The target is a helix-turn-helix domain-containing protein from Alphaproteobacteria.

Target sequence: MLTPEHIRAARALLGWGQSELAKAADLSVPTIKRVEASQDVIQATYATVIAIQTAFEAAGIQFTNAADGTIGVMLKKG

Starting nanobody, numbered sequentially along the chain: QVQLQESGGGLVQAGGSLRLSCAASGYSISDYALGWYRQAPGKEREFVAAITLLGGTYYADSVKGRFTISRDNAKNTVYLQMNSLKPEDTAVYYCAAGSAARPSLRYWGQGTQVTVSS

Backbone model:
């Protein structure tokens, strides 16, 4: 499940502010702010989470989740 | 033009299984996030499942563990395997797609009816 930590880490790898993510995901900036303010689990619709992950994947981000709870965020430079 | 066509719906007894298919034309699904929504009579359309560009999957809590979404890029088709069906799963199921440029699931099929009898 995508977490606020995944989002912040992915933005940092891309050098994106919240406005760049909002544009890429076809979402509002207030939506991105609310999603990132969640503590442990994103409190957003599935459509919102899917749009965010899809935008990051299109930009070269790969997310991983190990069974032990390890969070992985990688950027494939092209 | 993006076009989605669902199939595989029908009448099934509670506890049974169905596999829905969604064939895409006018684009390659490898560039899209794909999902399934459903709408029962008198209710709002609700999210069921989605698969992202790199294979991340999401499921509504009501179907998690019973439904499986998958994609076959060579056949340009996304699937929803529905197991342990319940009467409350009765709905019209819609395939949906969102691109990298517009990641929202905004392109819709015409829907396929699933009816689960008790």
């Amino acid at each position: 499940m995508l977490t606020p930590e995944h989002i912040r880490a992915a933005r940092a790898l891309l050098g994106w502010g919240q406005s760049e993510l909002a544009k890429a995901a076809d979402l509002s900036v207030p939506t991105i702010k609310r999603v990132e303010a969640s503590q442990d689990v994103i409190q957003a619709t599935y459509a919102t989470v899917i749009a965010i992950q899809t935008a990051f994947e299109a930009a070269g981000i790969q997310f991983t989740n190990a069974a032990d709870g390890t969070i992985g965020v990688m950027l494939k430079k092209g | 033009q993006v076009q989605l066509q669902e199939s595989g719906g029908g009448l099934v007894q509670a506890g049974g299984s169905l596999r829905l298919s969604c064939a895409a034309s006018g684009y390659s699904i490898s560039d899209y996030a794909l999902g399934w929504y459903r709408q029962a009579p008198g209710k709002e359309r609700e999210f069921v499942a989605a698969i992202t560009l790199l294979g991340g999957t999401y499921y509504a809590d009501s179907v998690k563990g019973r439904f499986t979404i998958s994609r076959d890029n060579a056949k340009n088709t996304v699937y929803l395997q529905m197991n342990s069906l319940k009467p409350e799963d009765t709905a019209v199921y819609y395939c949906a797609a969102g691109s990298a440029a517009r990641p929202s699931l905004r392109y819709w099929g015409q829907g396929t009816q699933v009816t689960v009898s008790s």

All structures here are predictions, and the effect of each substitution is inferred from how a model rates the interface, not from an experiment.

The first mutant combines L34F in the binder's CDR1 with G56S in CDR2. L34 has no lasting contact with the target, and G56 only grazes the target's Q53. The pair is computed to be favorable. F34 stays out of the interface too, while S56 forms a hydrogen bond to Q53. A small hydroxyl beside a glutamine amide is a plausible source of the gain, although the substitutions arrive together and cannot be separated. Both are carried forward in the running best.

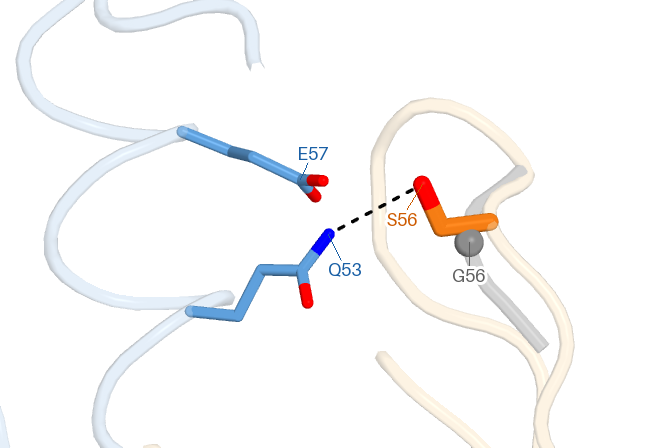
G56S beside the target's Q53 and E57, with the old side chain in gray, the new one in orange and target residues in blue. Only one of the repeated predictions is pictured each time, with dashes for its possible hydrogen bonds; the text counts only contacts that most of the models share.

Next is L54I, in CDR2. The binder's L54 hydrogen-bonds through its backbone to the target's E57 and rests against E57 and Q62. This substitution is computed to be strongly unfavorable, and the model can no longer place the binder reliably. Isoleucine has the same atoms as leucine but branches right beside the backbone, which may disturb the loop shape that the bond to E57 requires.

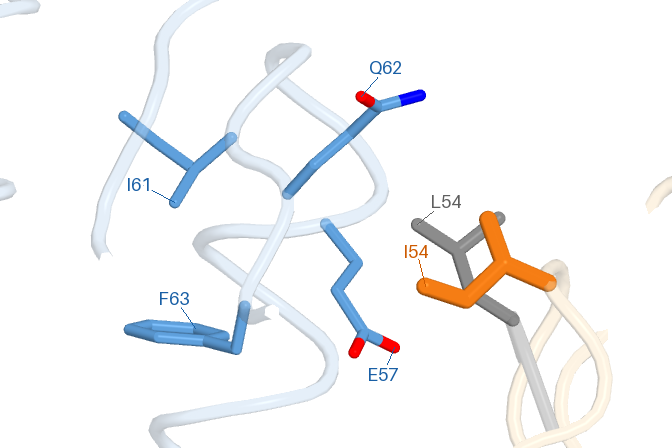
L54I, with the target's E57, I61, Q62 and F63.

Now we move to CDR3 with P103V. The binder's proline lies against a patch formed by the target's A24, A25, A51, T54 and A55. The mutant is computed to be unfavorable. Valine still reaches A25, A51 and T54 but loses A24 and A55, and the binder's Y58 comes away from the target's Y46. Proline's compact ring probably suits this alanine-rich surface, and its restraint on the backbone may help hold the loop in place.

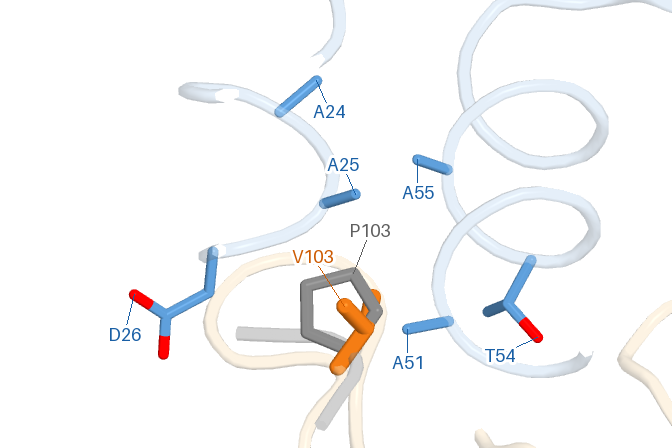
P103V, with the target's A24, A25, D26, A51, T54 and A55.

L54G removes the binder side chain that lies along the target's E57 and Q62, at a position whose backbone bonds to E57. The result is computed to be unfavorable. Glycine keeps the hydrogen bond but gives up the side-chain packing, so the leucine appears to contribute more than its backbone. The running best keeps L54.

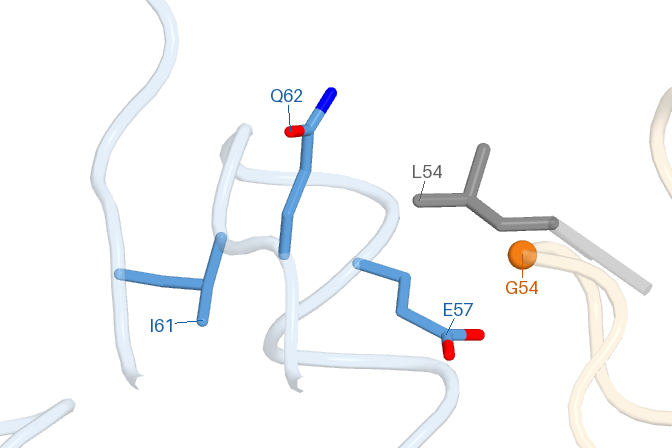
L54G, with the target's E57, I61 and Q62.

The next mutant pairs D31R in CDR1 with S104V in CDR3. The binder's D31 makes no persistent contact, while S104 hydrogen-bonds to the target's D26. Together they are computed to be favorable. R31 brushes the target's A58, and V104 trades the hydrogen bond for light contact with A25, D26, L27 and A51, while the binder's P103 loses A24 and A55. These contacts do not readily explain the gain. Valine may suit its largely nonpolar surroundings, or the charge reversal may suit a face carrying D26 and E57. Both substitutions join the running best.

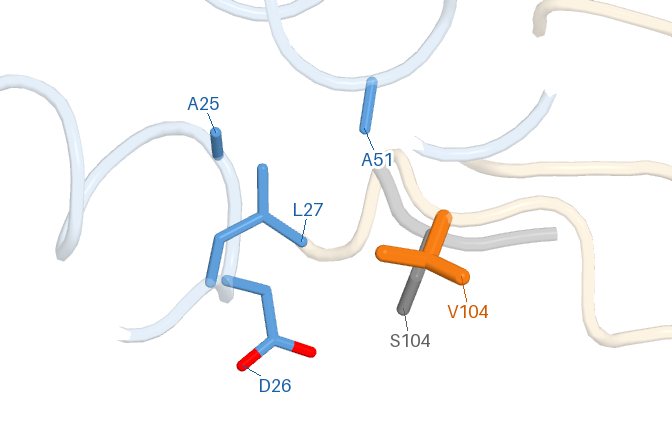
S104V, with the target's A25, D26, L27 and A51.

A101L and P103H both fall in CDR3. The binder's A101 just reaches the target's A24, and P103 now sits against A25, A51 and T54. This mutant is computed to be strongly unfavorable. L101 finds no stable partner, and H103 lies against the target's D26 and L27, away from the proline's patch. A larger, polar ring may not fit there, though the leucine could share the blame.

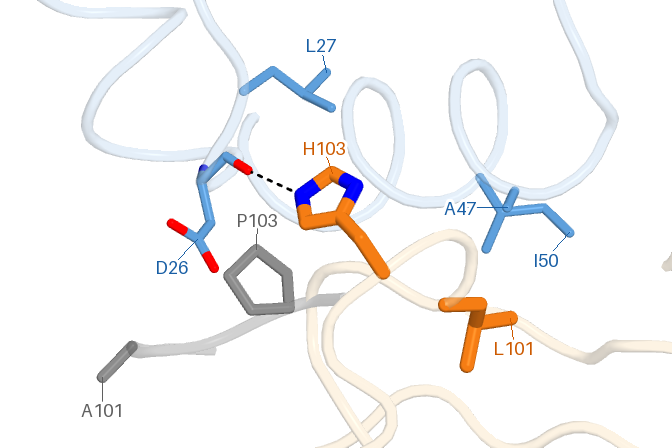
P103H and A101L, with the old binder laid onto the new pose and the target's D26, L27, A47 and I50 drawn.

P103Y changes that proline alone, again starting from its contacts with the target's A25, A51 and T54. The effect is computed to be highly unfavorable. The tyrosine holds no consistent contact, and the salt bridge from the binder's R106 to the target's D26 disappears. A bulky replacement at 103 therefore seems able to unseat other parts of CDR3.

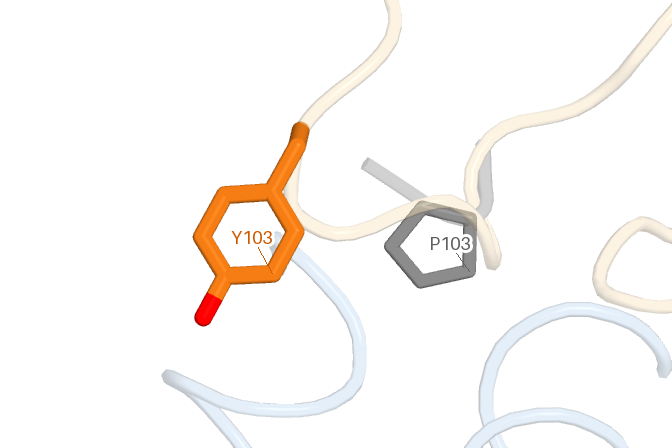
P103Y, with the old binder laid onto the new pose and no target residue close enough to be drawn.

Back in CDR2, we have A50Y with L54I. The binder's A50 touches the target's I50, and L54 has its backbone bond to E57 and its contacts with E57 and Q62. The combination is computed to be strongly unfavorable, with no dependable arrangement of the complex. Tyrosine might crowd the target's I50, but L54I does this much damage by itself, so we learn little about the binder's position 50.

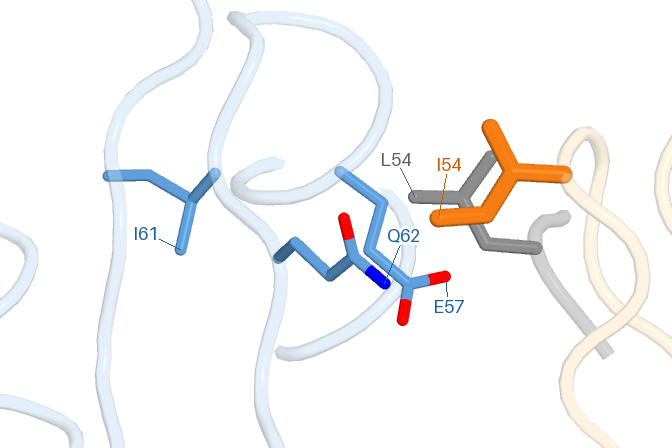
L54I, with the target's E57, I61 and Q62.

Then come Y59D in CDR2 and R102T in CDR3. The binder's Y59 makes a backbone hydrogen bond to the target's Y46, and R102 leans against the target's D26. Here the change is computed to be unfavorable. D59 preserves the backbone bond, but T102 no longer holds on to the target. Removing a positive charge beside D26 is a plausible cost, although an effect of the new aspartate cannot be excluded.

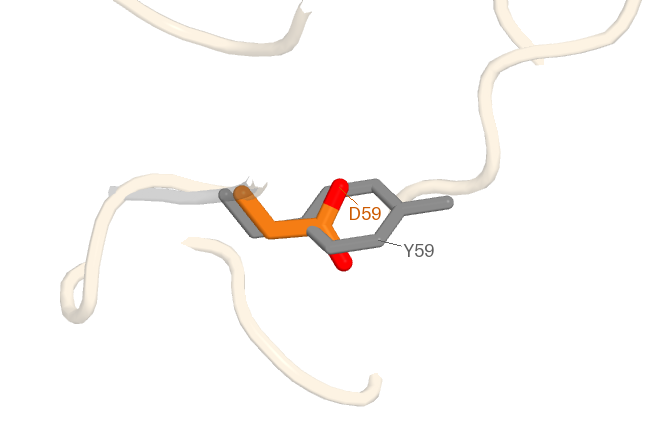
Y59D, with no target residue close enough to be drawn.

Consider Y58F in CDR2 together with A100G in CDR3. The binder's Y58 spreads across the target's M1, Y46, V49, I50 and Q53 and hydrogen-bonds to Q53, while A100 skims A24, T54 and A58. This pair is computed to be unfavorable. F58 retains V49, I50 and Q53 but loses M1, Y46 and the hydrogen bond, whereas G100 keeps the same faint contacts. That points to the tyrosine hydroxyl, though glycine could also loosen CDR3.

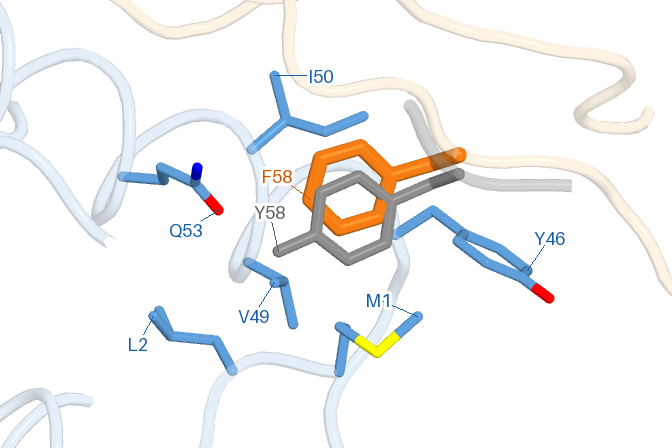
Y58F, with the target's M1, L2, Y46, V49, I50 and Q53.

Another mutant joins A50S to L54I, replacing the binder's alanine against the target's I50 and its leucine against E57 and Q62. It is computed to be very unfavorable, and the predicted placement is uncertain. With serine, tyrosine or the original alanine at the binder's position 50, L54I gives the same result, which makes the isoleucine the likely cause.

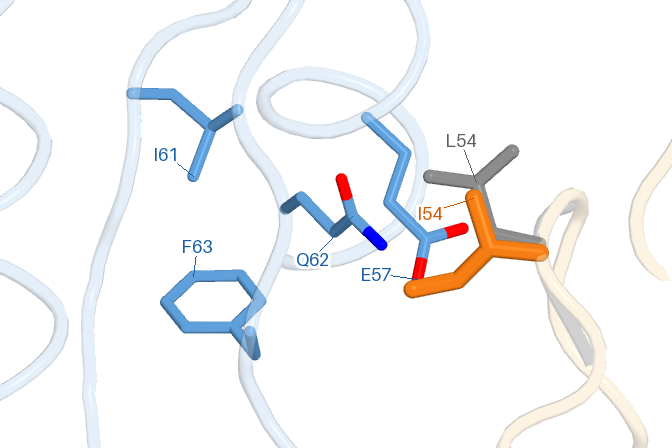
L54I, with the mutant laid onto the earlier design's pose and the target's E57, I61, Q62 and F63 drawn.

L53F and L54Y put aromatic rings at neighboring CDR2 positions. The binder's L53 rests on the target's T54 and A58, L54 rests on E57 and Q62, and both bond to E57 through the backbone. The mutant is computed to be strongly unfavorable. Yet all those contacts survive, and F53 even adds packing against E57, so the contacts do not account for the loss. The rings may strain the loop, but that is conjecture.

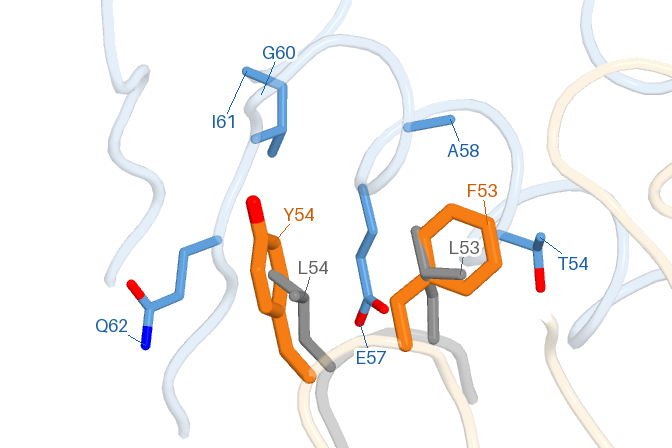
L53F and L54Y, with the target's T54, E57, A58, G60, I61 and Q62.

R106K alters the CDR3 residue that forms a salt bridge with the target's D26. It is computed to be essentially neutral. Lysine makes the same bridge, suggesting that the positive charge matters more than the group carrying it. The running best retains arginine.

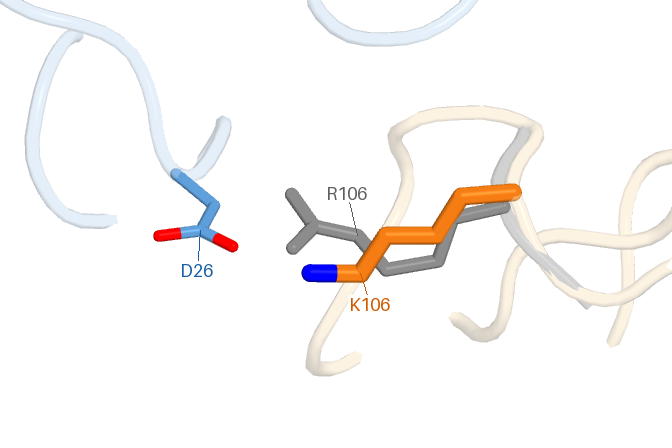
R106K, with the target's D26.

Next door is L105F, where the binder's leucine only just reaches the target's I50. This substitution is computed to be favorable. Phenylalanine settles against I50, and the binder's P103 regains contact with the target's A24. The larger ring probably fills space that leucine left open beside a hydrophobic side chain. As this is a lone substitution, we can credit it directly, and F105 enters the running best.

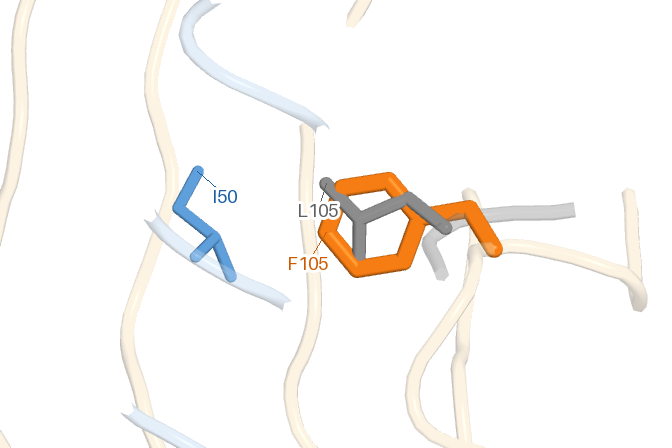
L105F, with the target's I50.

Now take T52S in CDR2 with P103M in CDR3. The binder's T52 lies against the target's Q53 and hydrogen-bonds to E57, while P103 covers A24, A25, A51, T54 and A55. The outcome is computed to be strongly unfavorable, and the model settles on no trustworthy complex. Losing the proline fits the earlier results at 103. Serine keeps a hydroxyl but lacks threonine's methyl group, and its share of the loss is unknown.

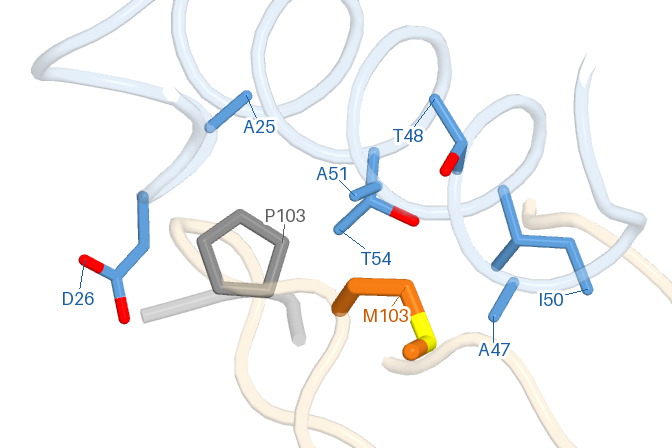
P103M, with the target's A25, D26, A47, T48, I50, A51 and T54.

Y58H comes with S99L in CDR3. The binder's Y58 has its broad footprint on the target's M1, Y46, V49, I50 and Q53, including the hydrogen bond to Q53, and S99 grazes T54. These substitutions are computed to be highly unfavorable, leaving the binder's position unresolved. Histidine is shorter and more polar than tyrosine and may cover this surface poorly, while leucine might crowd the target's T54. Either could be responsible.

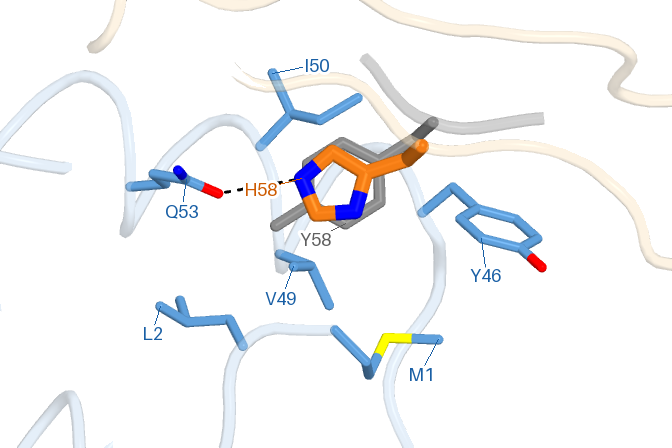
Y58H, with the target's M1, L2, Y46, V49, I50 and Q53.

R31M and R106Y each replace a binder arginine, one brushing the target's A58 and the other bridging to D26. The mutant is computed to be strongly unfavorable, and no convincing binding geometry emerges. Unlike lysine, tyrosine cannot make the salt bridge, which supports a need for positive charge at 106. The simultaneous loss of charge at 31 may also contribute.

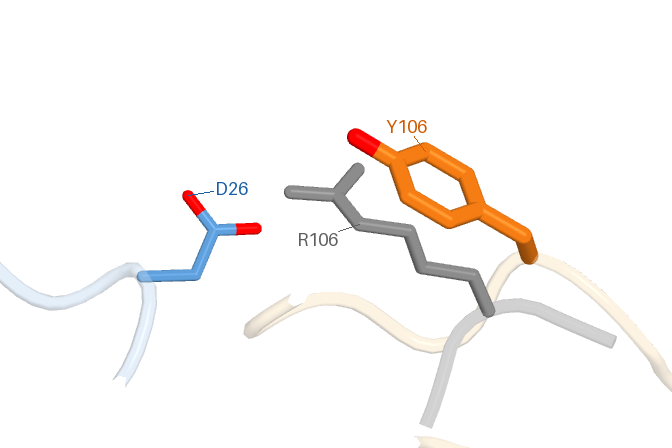
R106Y, with the mutant laid onto the earlier design's pose and the target's D26 drawn.

With Y59I and P103Q, we change the binder residue whose backbone bonds to the target's Y46 and the proline on the alanine-rich patch. The pair is computed to be unfavorable. I59 is left only brushing Y46, and Q103 gives up the patch for a backbone hydrogen bond to the target's D26. CDR3 shifts its contacts: the binder's A100, V104 and F105 gain packing against the target's T54, A51 and A47, respectively, but V104 leaves D26 and the R106 salt bridge breaks. The new contacts apparently do not repay those lost.

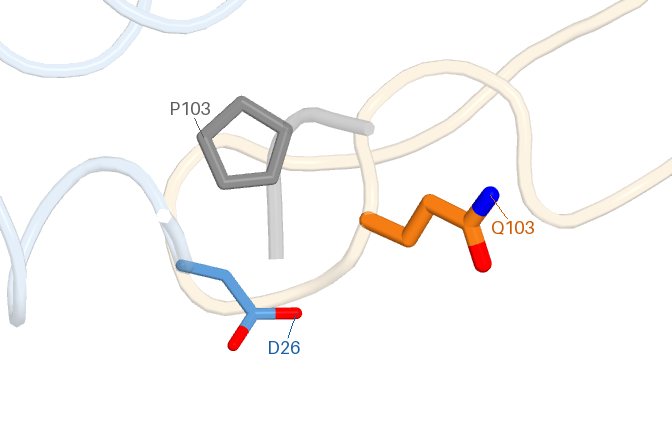
P103Q, with the old binder laid onto the new pose and the target's D26 drawn.

T52I and Y59R both lie in CDR2. The binder's T52 touches the target's Q53 and hydrogen-bonds to E57, and Y59 has its backbone bond to Y46. This mutant is computed to be strongly unfavorable, and the model cannot dock it with any certainty. Isoleucine has no hydroxyl to offer E57, which is a plausible cost, but neither position has been changed alone.

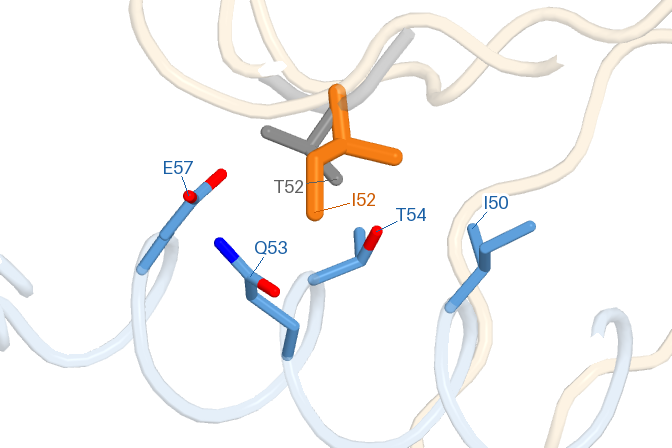
T52I, with the mutant laid onto the earlier design's pose and the target's I50, Q53, T54 and E57 drawn.

The best design overall is the L105F mutant, which also carries D31R, L34F, G56S and S104V. It is computed to be far more favorable than the start, and its interface is predicted with confidence.

Final sequence: QVQLQESGGGLVQAGGSLRLSCAASGYSISRYAFGWYRQAPGKEREFVAAITLLGSTYYADSVKGRFTISRDNAKNTVYLQMNSLKPEDTAVYYCAAGSAARPVFRYWGQGTQVTVSS

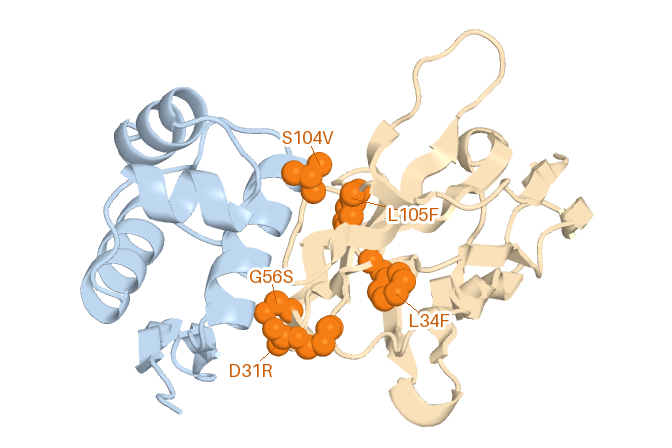
The whole final complex, with the target in pale blue, the binder in pale orange and the side chains that differ from the start as orange spheres.

So what does this target want? The predictions favor a binder that covers the helical face from the target's Y46 to A58 and also reaches A24 through D26. Around the target's I50, they favor hydrophobic and aromatic residues: the binder's framework F47 and its A50, unchanged in the final design, along with Y58 and the new F105. The target's Q53 appears to suit hydroxyl groups, supplied by the binder's S56 and Y58. The target's E57 takes hydrogen bonds from the binder's T52 and the backbones of L53 and L54, with leucine preferred at 54, and the backbone of the binder's Y59 bonds to the target's Y46.

In CDR3, the predictions favor proline at 103 on the alanine-rich patch and a positive charge at 106, either arginine or lysine, facing the target's D26. The binder's R102 may help there too. R31, F34, S56 and V104 belong to favorable pairs, so their individual value remains open.

The predictions argue most clearly against isoleucine or glycine at the binder's position 54 and against replacing P103, especially with something bulky. On the less direct evidence of paired substitutions, they also discourage aromatic rings at both 53 and 54, replacing T52, Y58 or Y59, and removing the charge at 106.